# Minibinder substitutions against a carboxymuconolactone decarboxylase family protein

The target is a carboxymuconolactone decarboxylase family protein from Nocardiaceae.

Target sequence: MPADQRERGLAMMDRVYGPGYHELVPPEEHSFPSAEETVRHLFGDIWSRPGLGMRERRLITIGATAMLGRADLLETQARGALLAGDLTAEELREIVLHLHFYVGWPNATSIMAAVEKVIRGS

Starting binder sequence: SGAEARLYEAVYRAFARALNASRNYEEAESSFRAALDRVAAEDPILRLAGLTFLEIFAPRMREPGFFGSPEAKEAMIRKFRKHLDELREMRSQ

Structure prediction before any mutation:
Amino acid sequence: MPADQRERGLAMMDRVYGPGYHELVPPEEHSFPSAEETVRHLFGDIWSRPGLGMRERRLITIGATAMLGRADLLETQARGALLAGDLTAEELREIVLHLHFYVGWPNATSIMAAVEKVIRGS
Amino acid sequence: SGAEARLYEAVYRAFARALNASRNYEEAESSFRAALDRVAAEDPILRLAGLTFLEIFAPRMREPGFFGSPEAKEAMIRKFRKHLDELREMRSQ
């Protein structure tokens, strides 16, 4: 049961962020309890719940990340969305435009740069 | 489709060639980026997947001795194949 949930979480991380992303997760014996709950619960359960689809969950997560100003996390999220086909490059540009009016222009400028970097592959 | 399968195979072989022909990560990265631009010009998502793999595994490929080990190179090439297969599966759904 716990091992199965962890395996589902690692597989979901790859669906959310792209093939191979789970390789960045340390072995269980070297991981904090909160990191293990993130793998097992957030990715192993919440992301697969039927109430919202993957696309909607990505949009919510992108919005929260953009408000925090974490361009590095936004790159990872945008990349995963493109690889999975859940969002297009054009949709990501629309998301950046929309968020300019909610997260403040300094945050939005950083997020715009992150998204363009991912789209261009540089 | 047959055209799709050939495209994925071309990207796989470009990675294998870049690793096998290179003496360090910087040479391999440069070689593979150039090959991706040529081979995957019409598939931006496949190109992005190749570049994403480089970013995830660059720390391992920068470790001392990586490019001097045919075994390490071969293992990384197999891992790239596996990740390309996973991408193709994700996109077929």

All structures and outcomes here are computed predictions of the interface, and none has been checked by experiment.

## 1. M90→N

The substitution M90→N, in helix 4 of the binder, comes out behind the starting design in the prediction. Methionine lies against target P19 and A84, whereas asparagine makes no lasting contact. The shorter, polar side chain probably cannot cover this nonpolar patch. The starting design remains the template, the best design so far and the base for the next variant.

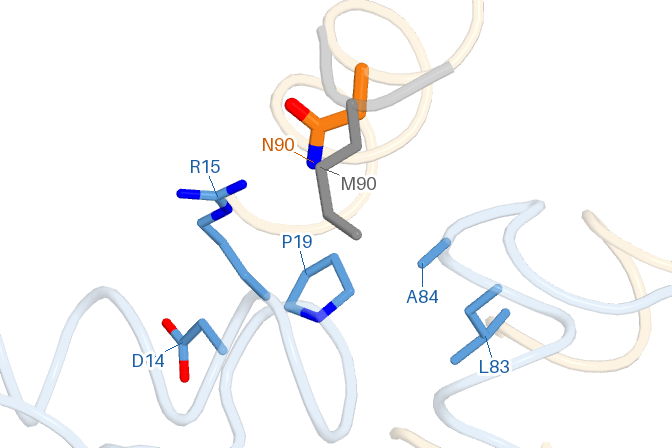
Binder M90→N near target P19 and A84, with the old side chain in gray, the new one in orange and target residues in blue. Here and below, any dashes link polar atoms that lie close in one sampled model; only those that persist from model to model count as bonds in the text.

## 2. L48→F

With L48→F in helix 3, the variant falls far behind the template. Leucine sits among target R79, L82, L83 and V118, but with phenylalanine the binder cannot be placed reliably on the target. A plausible reading is that the rigid ring is too large for the space between those residues. The binder keeps L48.

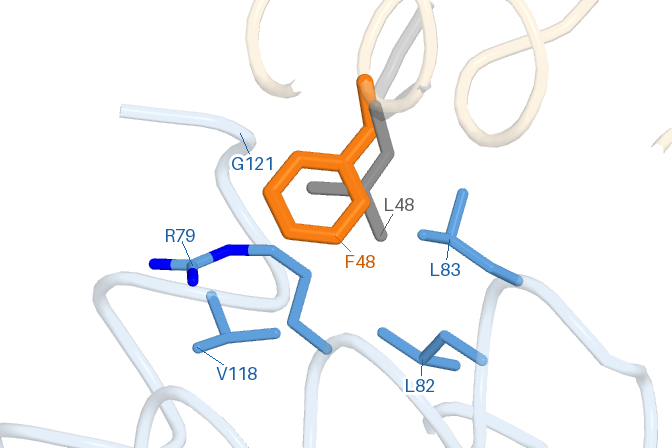
Binder L48→F with target R79, L82, L83 and V118.

## 3. L51→V

L51→V, also in helix 3, leaves the prediction about level. Leucine rests against target G121, near the end of the chain, and the shorter valine only grazes it. This peripheral contact seems to contribute little, and the template is unchanged.

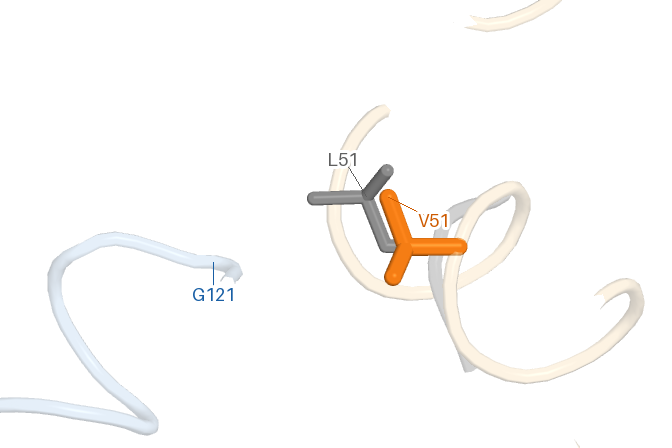
Binder L51→V beside target G121.

## 4. L48→M

The L48→M variant comes out behind. Methionine reaches the same target residues as leucine: R79, L82, L83 and V118. Elsewhere, binder H83 gains a hydrogen bond to the backbone of target G20, but binder L51 leaves target G121 and binder E55 loses its salt bridge to target R79. Taken with the phenylalanine variant, this suggests that the site needs leucine's compact, branched shape as well as its hydrophobicity. Leucine stays.

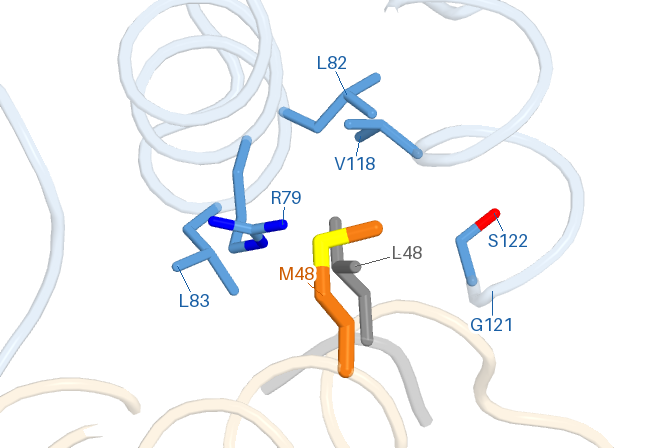
Binder L48→M with target R79, L82, L83, V118 and G121.

## 5. I56→F

I56→F, in helix 3, comes out ahead in the prediction. Phenylalanine keeps isoleucine's contacts with target Y21 and L24 and also reaches G20. Around it, binder T52 now meets target L83, binder F57 meets target G20, and binder H83 forms a hydrogen bond to target E23, although binder R60 loses its salt bridge to E23.

Glycine leaves the target's backbone exposed, and a broad ring may cover that surface better than isoleucine while still lying against the neighboring tyrosine and leucine. This variant becomes the template.

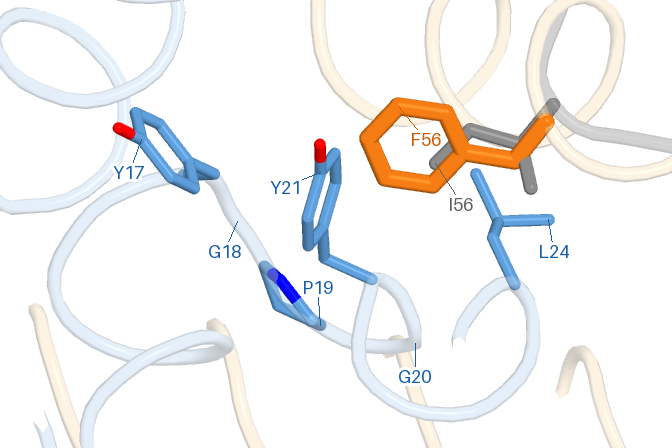
Binder I56→F with target G18, G20, Y21 and L24.

## 6. T52→S

T52→S in helix 3 puts the variant far behind the new template. Threonine lies against target R79 and L83, while serine hydrogen-bonds to R79 and no longer reaches L83. Binder R47 loses its hydrogen bond to the backbone of target R120, and binder F56 and F57 both leave target G20. Serine lacks only threonine's methyl group, so that group probably helps seat the helix in a way the new hydrogen bond cannot replace. T52 is retained.

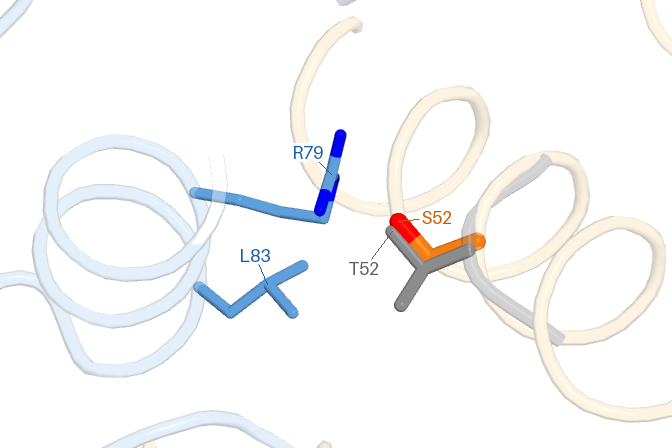
Binder T52→S beside target R79 and L83.

## 7. F57→H

The prediction places F57→H, in helix 3, behind the template. Phenylalanine contacts target G20 and E23, and histidine keeps only E23. Binder L87 picks up target P19, but binder L48 loses target V118, and binder H83 loses both its contact with target G20 and its hydrogen bond to E23. A more polar ring may be less suited to lying against this surface. The substitution is dropped.

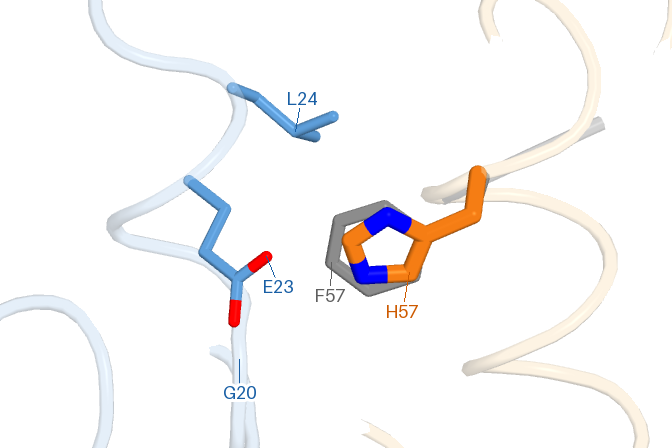
Binder F57→H with target G20, E23 and L24.

## 8. F57→M

F57→M comes out about even with the template. Like histidine, methionine keeps target E23 and loses G20, so that loss alone is unlikely to explain the histidine result. Binder F56 and L87 gain target P19, while binder R47, L48 and L51 let go of target R120, V118 and G121, respectively. Position 57 appears to need nonpolar character more than a ring. With nothing gained overall, F57 stays.

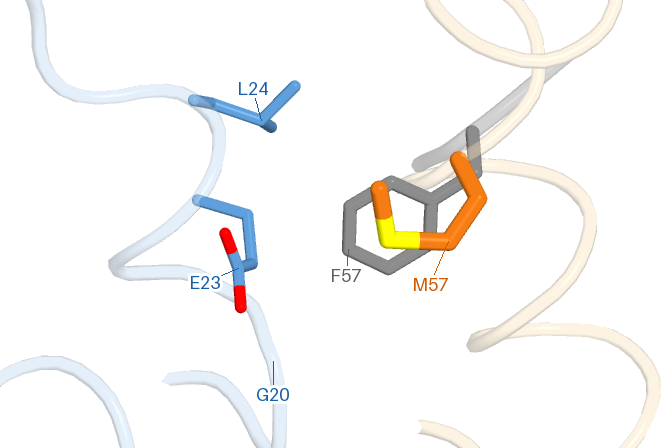
Binder F57→M with target G20, E23 and L24.

## 9. R91→W

With R91→W, near the end of helix 4, the variant lands far behind. Arginine only brushes target L83, yet the tryptophan variant has no dependable predicted placement. So faint a contact does not explain so large a drop, though a bulky ring could crowd the edge of the interface. The template keeps R91.

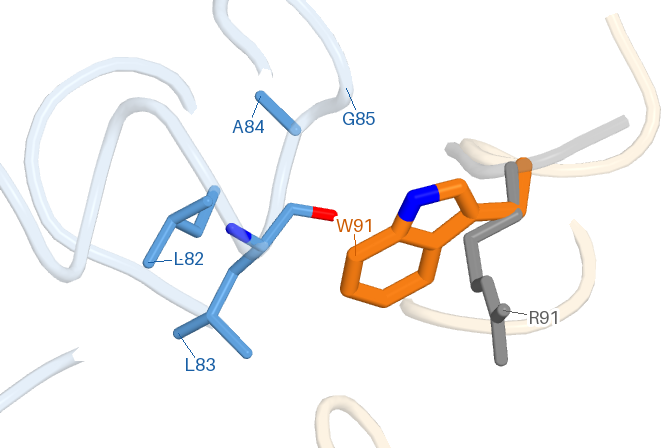
Binder R91→W laid onto the template's pose, near target L82, L83, A84 and G85.

## 10. I45→D

I45→D, in helix 3, comes out far behind in the prediction. Isoleucine nestles against target L82 and L83, and with aspartate no convincing arrangement of the complex emerges. The likely cost is losing hydrophobic contact while bringing a charge next to leucines, which cannot replace the water around it. I45 is kept.

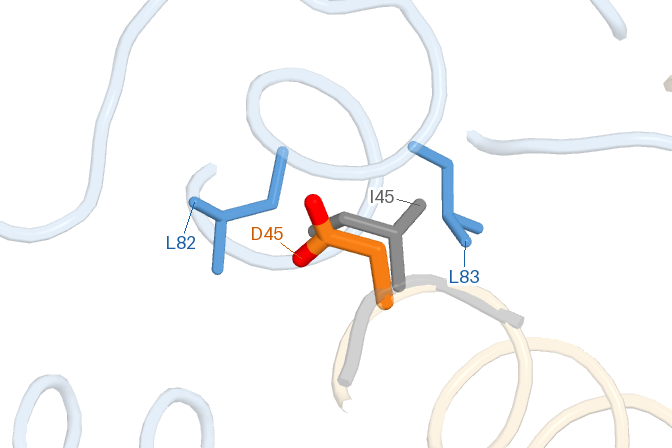
Binder I45→D laid onto the template's pose, beside target L82 and L83.

## 11. T52→V

The T52→V variant trails the template. Valine has nearly the shape of threonine and keeps its contacts with target R79 and L83, though binder L48 loses target V118. Valine retains the branching without the hydroxyl, and serine did the reverse at greater cost. Both features therefore seem useful, with shape the more important. Threonine remains in place.

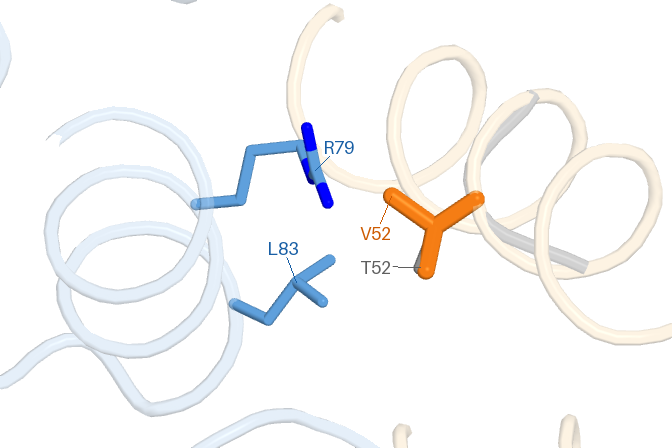
Binder T52→V beside target R79 and L83.

## 12. A49→R

A49→R in helix 3 sends the variant far behind. Alanine makes only glancing contact with target L83. Arginine extends to hydrogen-bond with the backbone of target P19, and binder F57 loses target G20. The light contact of alanine need not mean there is spare room, and a long, charged side chain probably fits poorly between the mostly nonpolar surfaces here. The substitution is not carried forward.

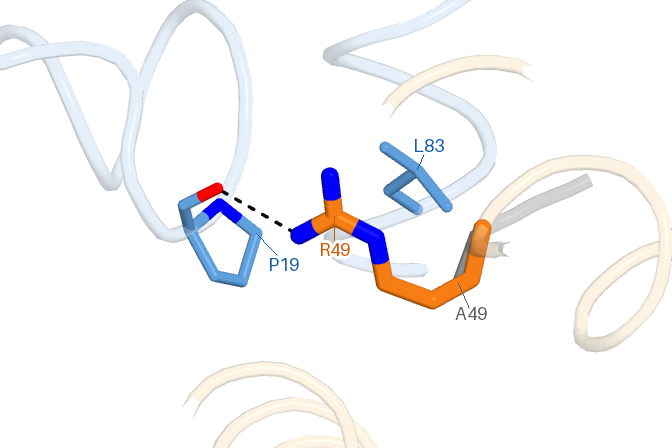
Binder A49→R with target P19 and L83.

## 13. E86→W

E86→W, in helix 4, comes out neither ahead nor behind. Glutamate touches target P19 and sits close to the like charge of target D14. Tryptophan removes that pairing, keeps P19 and adds target R15, but binder M90 loses its own contact with P19. The gains and the loss may cancel, or the position may simply be tolerant. The template keeps E86.

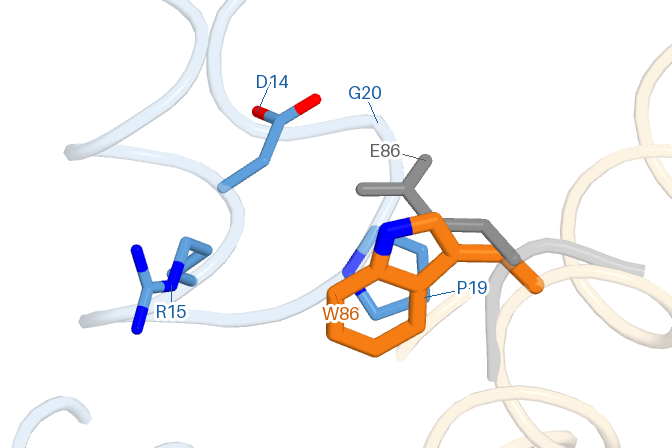
Binder E86→W with target D14, R15 and P19.

## 14. H83→F

H83→F in helix 4 moves the variant ahead in the prediction. Histidine contacts target P19 and G20 and hydrogen-bonds to target E23. Phenylalanine keeps only P19, while binder R60 regains its salt bridge to E23.

Aromatic rings often stack well against proline, so a nonpolar ring may suit this spot while leaving the target's glutamate to a charged partner. This variant, carrying both F56 and F83, becomes the template.

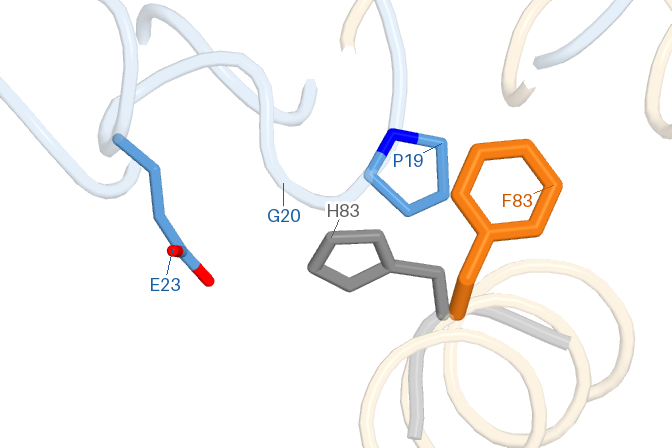
Binder H83→F with target P19, G20 and E23.

## 15. M90→E

Against the updated template, M90→E comes out far behind. Methionine here lies across target R15, P19 and A84. Glutamate merely skims R15 and P19, forming no salt bridge with the arginine, and binder F57 loses target G20. As with asparagine, a polar group seems a poor replacement for methionine's nonpolar reach, and nearby target D14 may add repulsion. M90 stays.

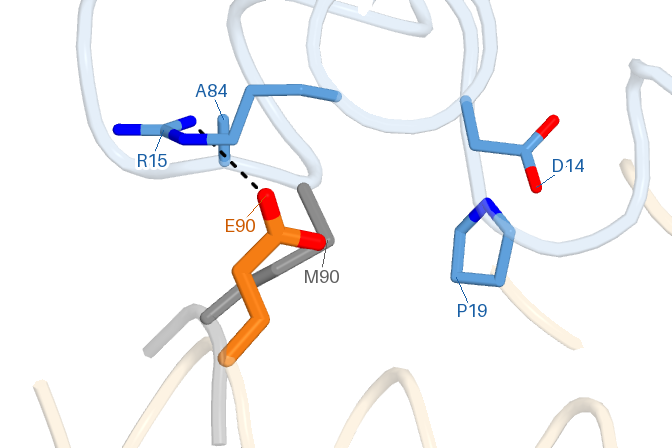
Binder M90→E with target D14, R15, P19 and A84.

## 16. F83→W

The F83→W variant falls far behind in the prediction. Tryptophan touches target P19 as phenylalanine does, but the binder shifts on the target. Over on helix 3, binder R47 loses its hydrogen bond to target R120, and binder L48 and L51 part from target V118 and G121. The larger ring system may act as a wedge, disturbing contacts well away from itself. F83 is retained.

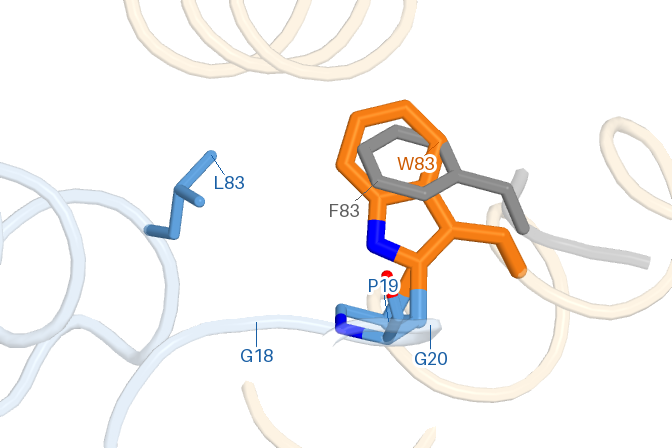
Binder F83→W with target G18, P19, G20 and L83.

## 17. T52→W

T52→W also ends up far behind the template. Threonine contacts target R79 and L83, whereas tryptophan keeps R79 and trades L83 for target Y21. Binder F57 loses target G20. Alongside serine and valine, this points to a site closely matched to threonine, where added bulk probably disturbs the seating of helix 3. The template is unchanged.

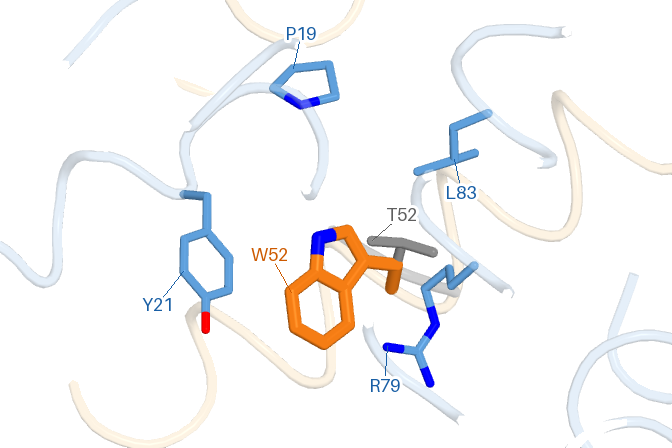
Binder T52→W with target Y21, R79 and L83.

## 18. F56→M

With F56→M, the variant comes out behind. In the current template, the ring lies against target G18, Y21 and L24, and methionine holds only Y21 and L24. Binder F57 also loses target G20, and the salt bridge from binder R60 to target E23 disappears. Methionine has the same partners that isoleucine had, supporting the idea that the ring helps by reaching the target's glycine-containing loop. F56 stays.

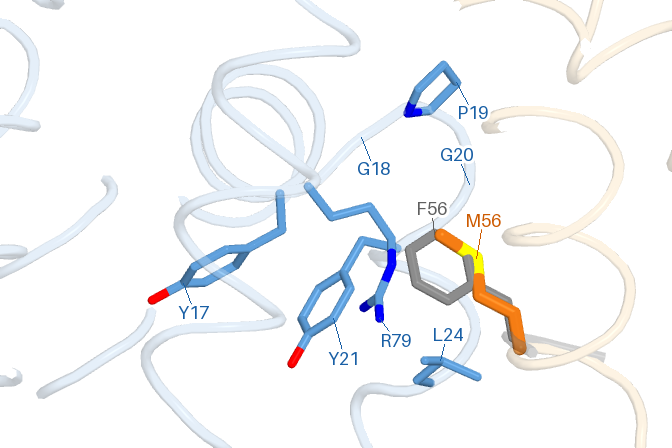
Binder F56→M with target G18, G20, Y21 and L24.

## 19. A49→T

The prediction puts A49→T behind the template. Threonine, like alanine, scarcely reaches target L83, and binder L87 gains target P19, so the contacts do not account for the result. Threonine is larger and less favorable in a helix, and either property could matter. Alanine is kept.

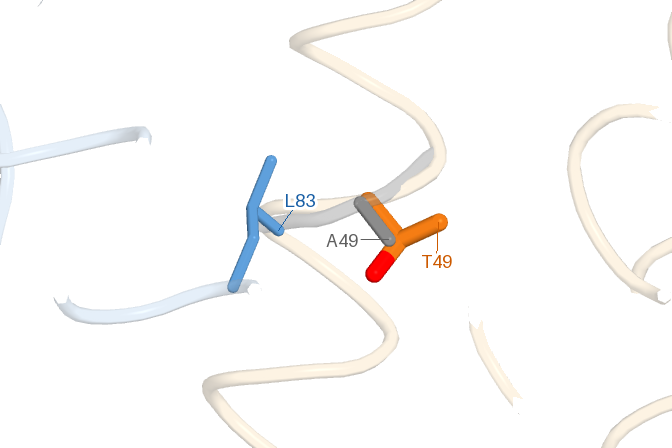
Binder A49→T beside target L83.

## The final design

The best design overall is variant 14, which carries I56→F/H83→F. It comes out far ahead of the starting design, and its interface is predicted with confidence.

Final binder sequence: SGAEARLYEAVYRAFARALNASRNYEEAESSFRAALDRVAAEDPILRLAGLTFLEFFAPRMREPGFFGSPEAKEAMIRKFRKFLDELREMRSQ

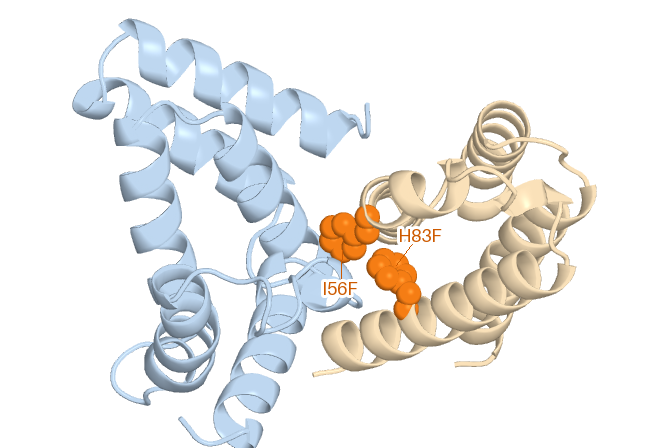
The whole final complex, with the target in pale blue, the binder in pale orange and the side chains from I56→F/H83→F as orange spheres.

## What this target wants from a binder

The predictions favor a closely fitted, mostly nonpolar face on binder helices 3 and 4. Against the target helix bearing R79, L82 and L83, they favor a hydrophobic residue such as isoleucine at binder position 45, leucine at 48, a small alanine at 49 and threonine at 52. Against the target stretch from G18 to L24, they favor phenylalanine at binder positions 56 and 83, phenylalanine or methionine at 57, and a long nonpolar side chain such as methionine at 90.

Polar contacts border this face in the final model. Binder E55 pairs with target R79, binder R60 and K79 pair with target E23, and binder R47 hydrogen-bonds to the backbone of target R120. No variant changes these binder residues, so their individual value is unknown. Binder positions 51 and 86 each tolerate the one replacement tried.

The predictions disfavor charge at binder positions 45 and 90, polar replacements at 57 and 90, and larger residues at 49, even one that adds a hydrogen bond. They also disfavor phenylalanine at 48 and tryptophan at 52, 83 or 91. Added aromatic character helps predicted binding beside the target's G18–P19–G20 loop, where a ring the size of phenylalanine appears to fit.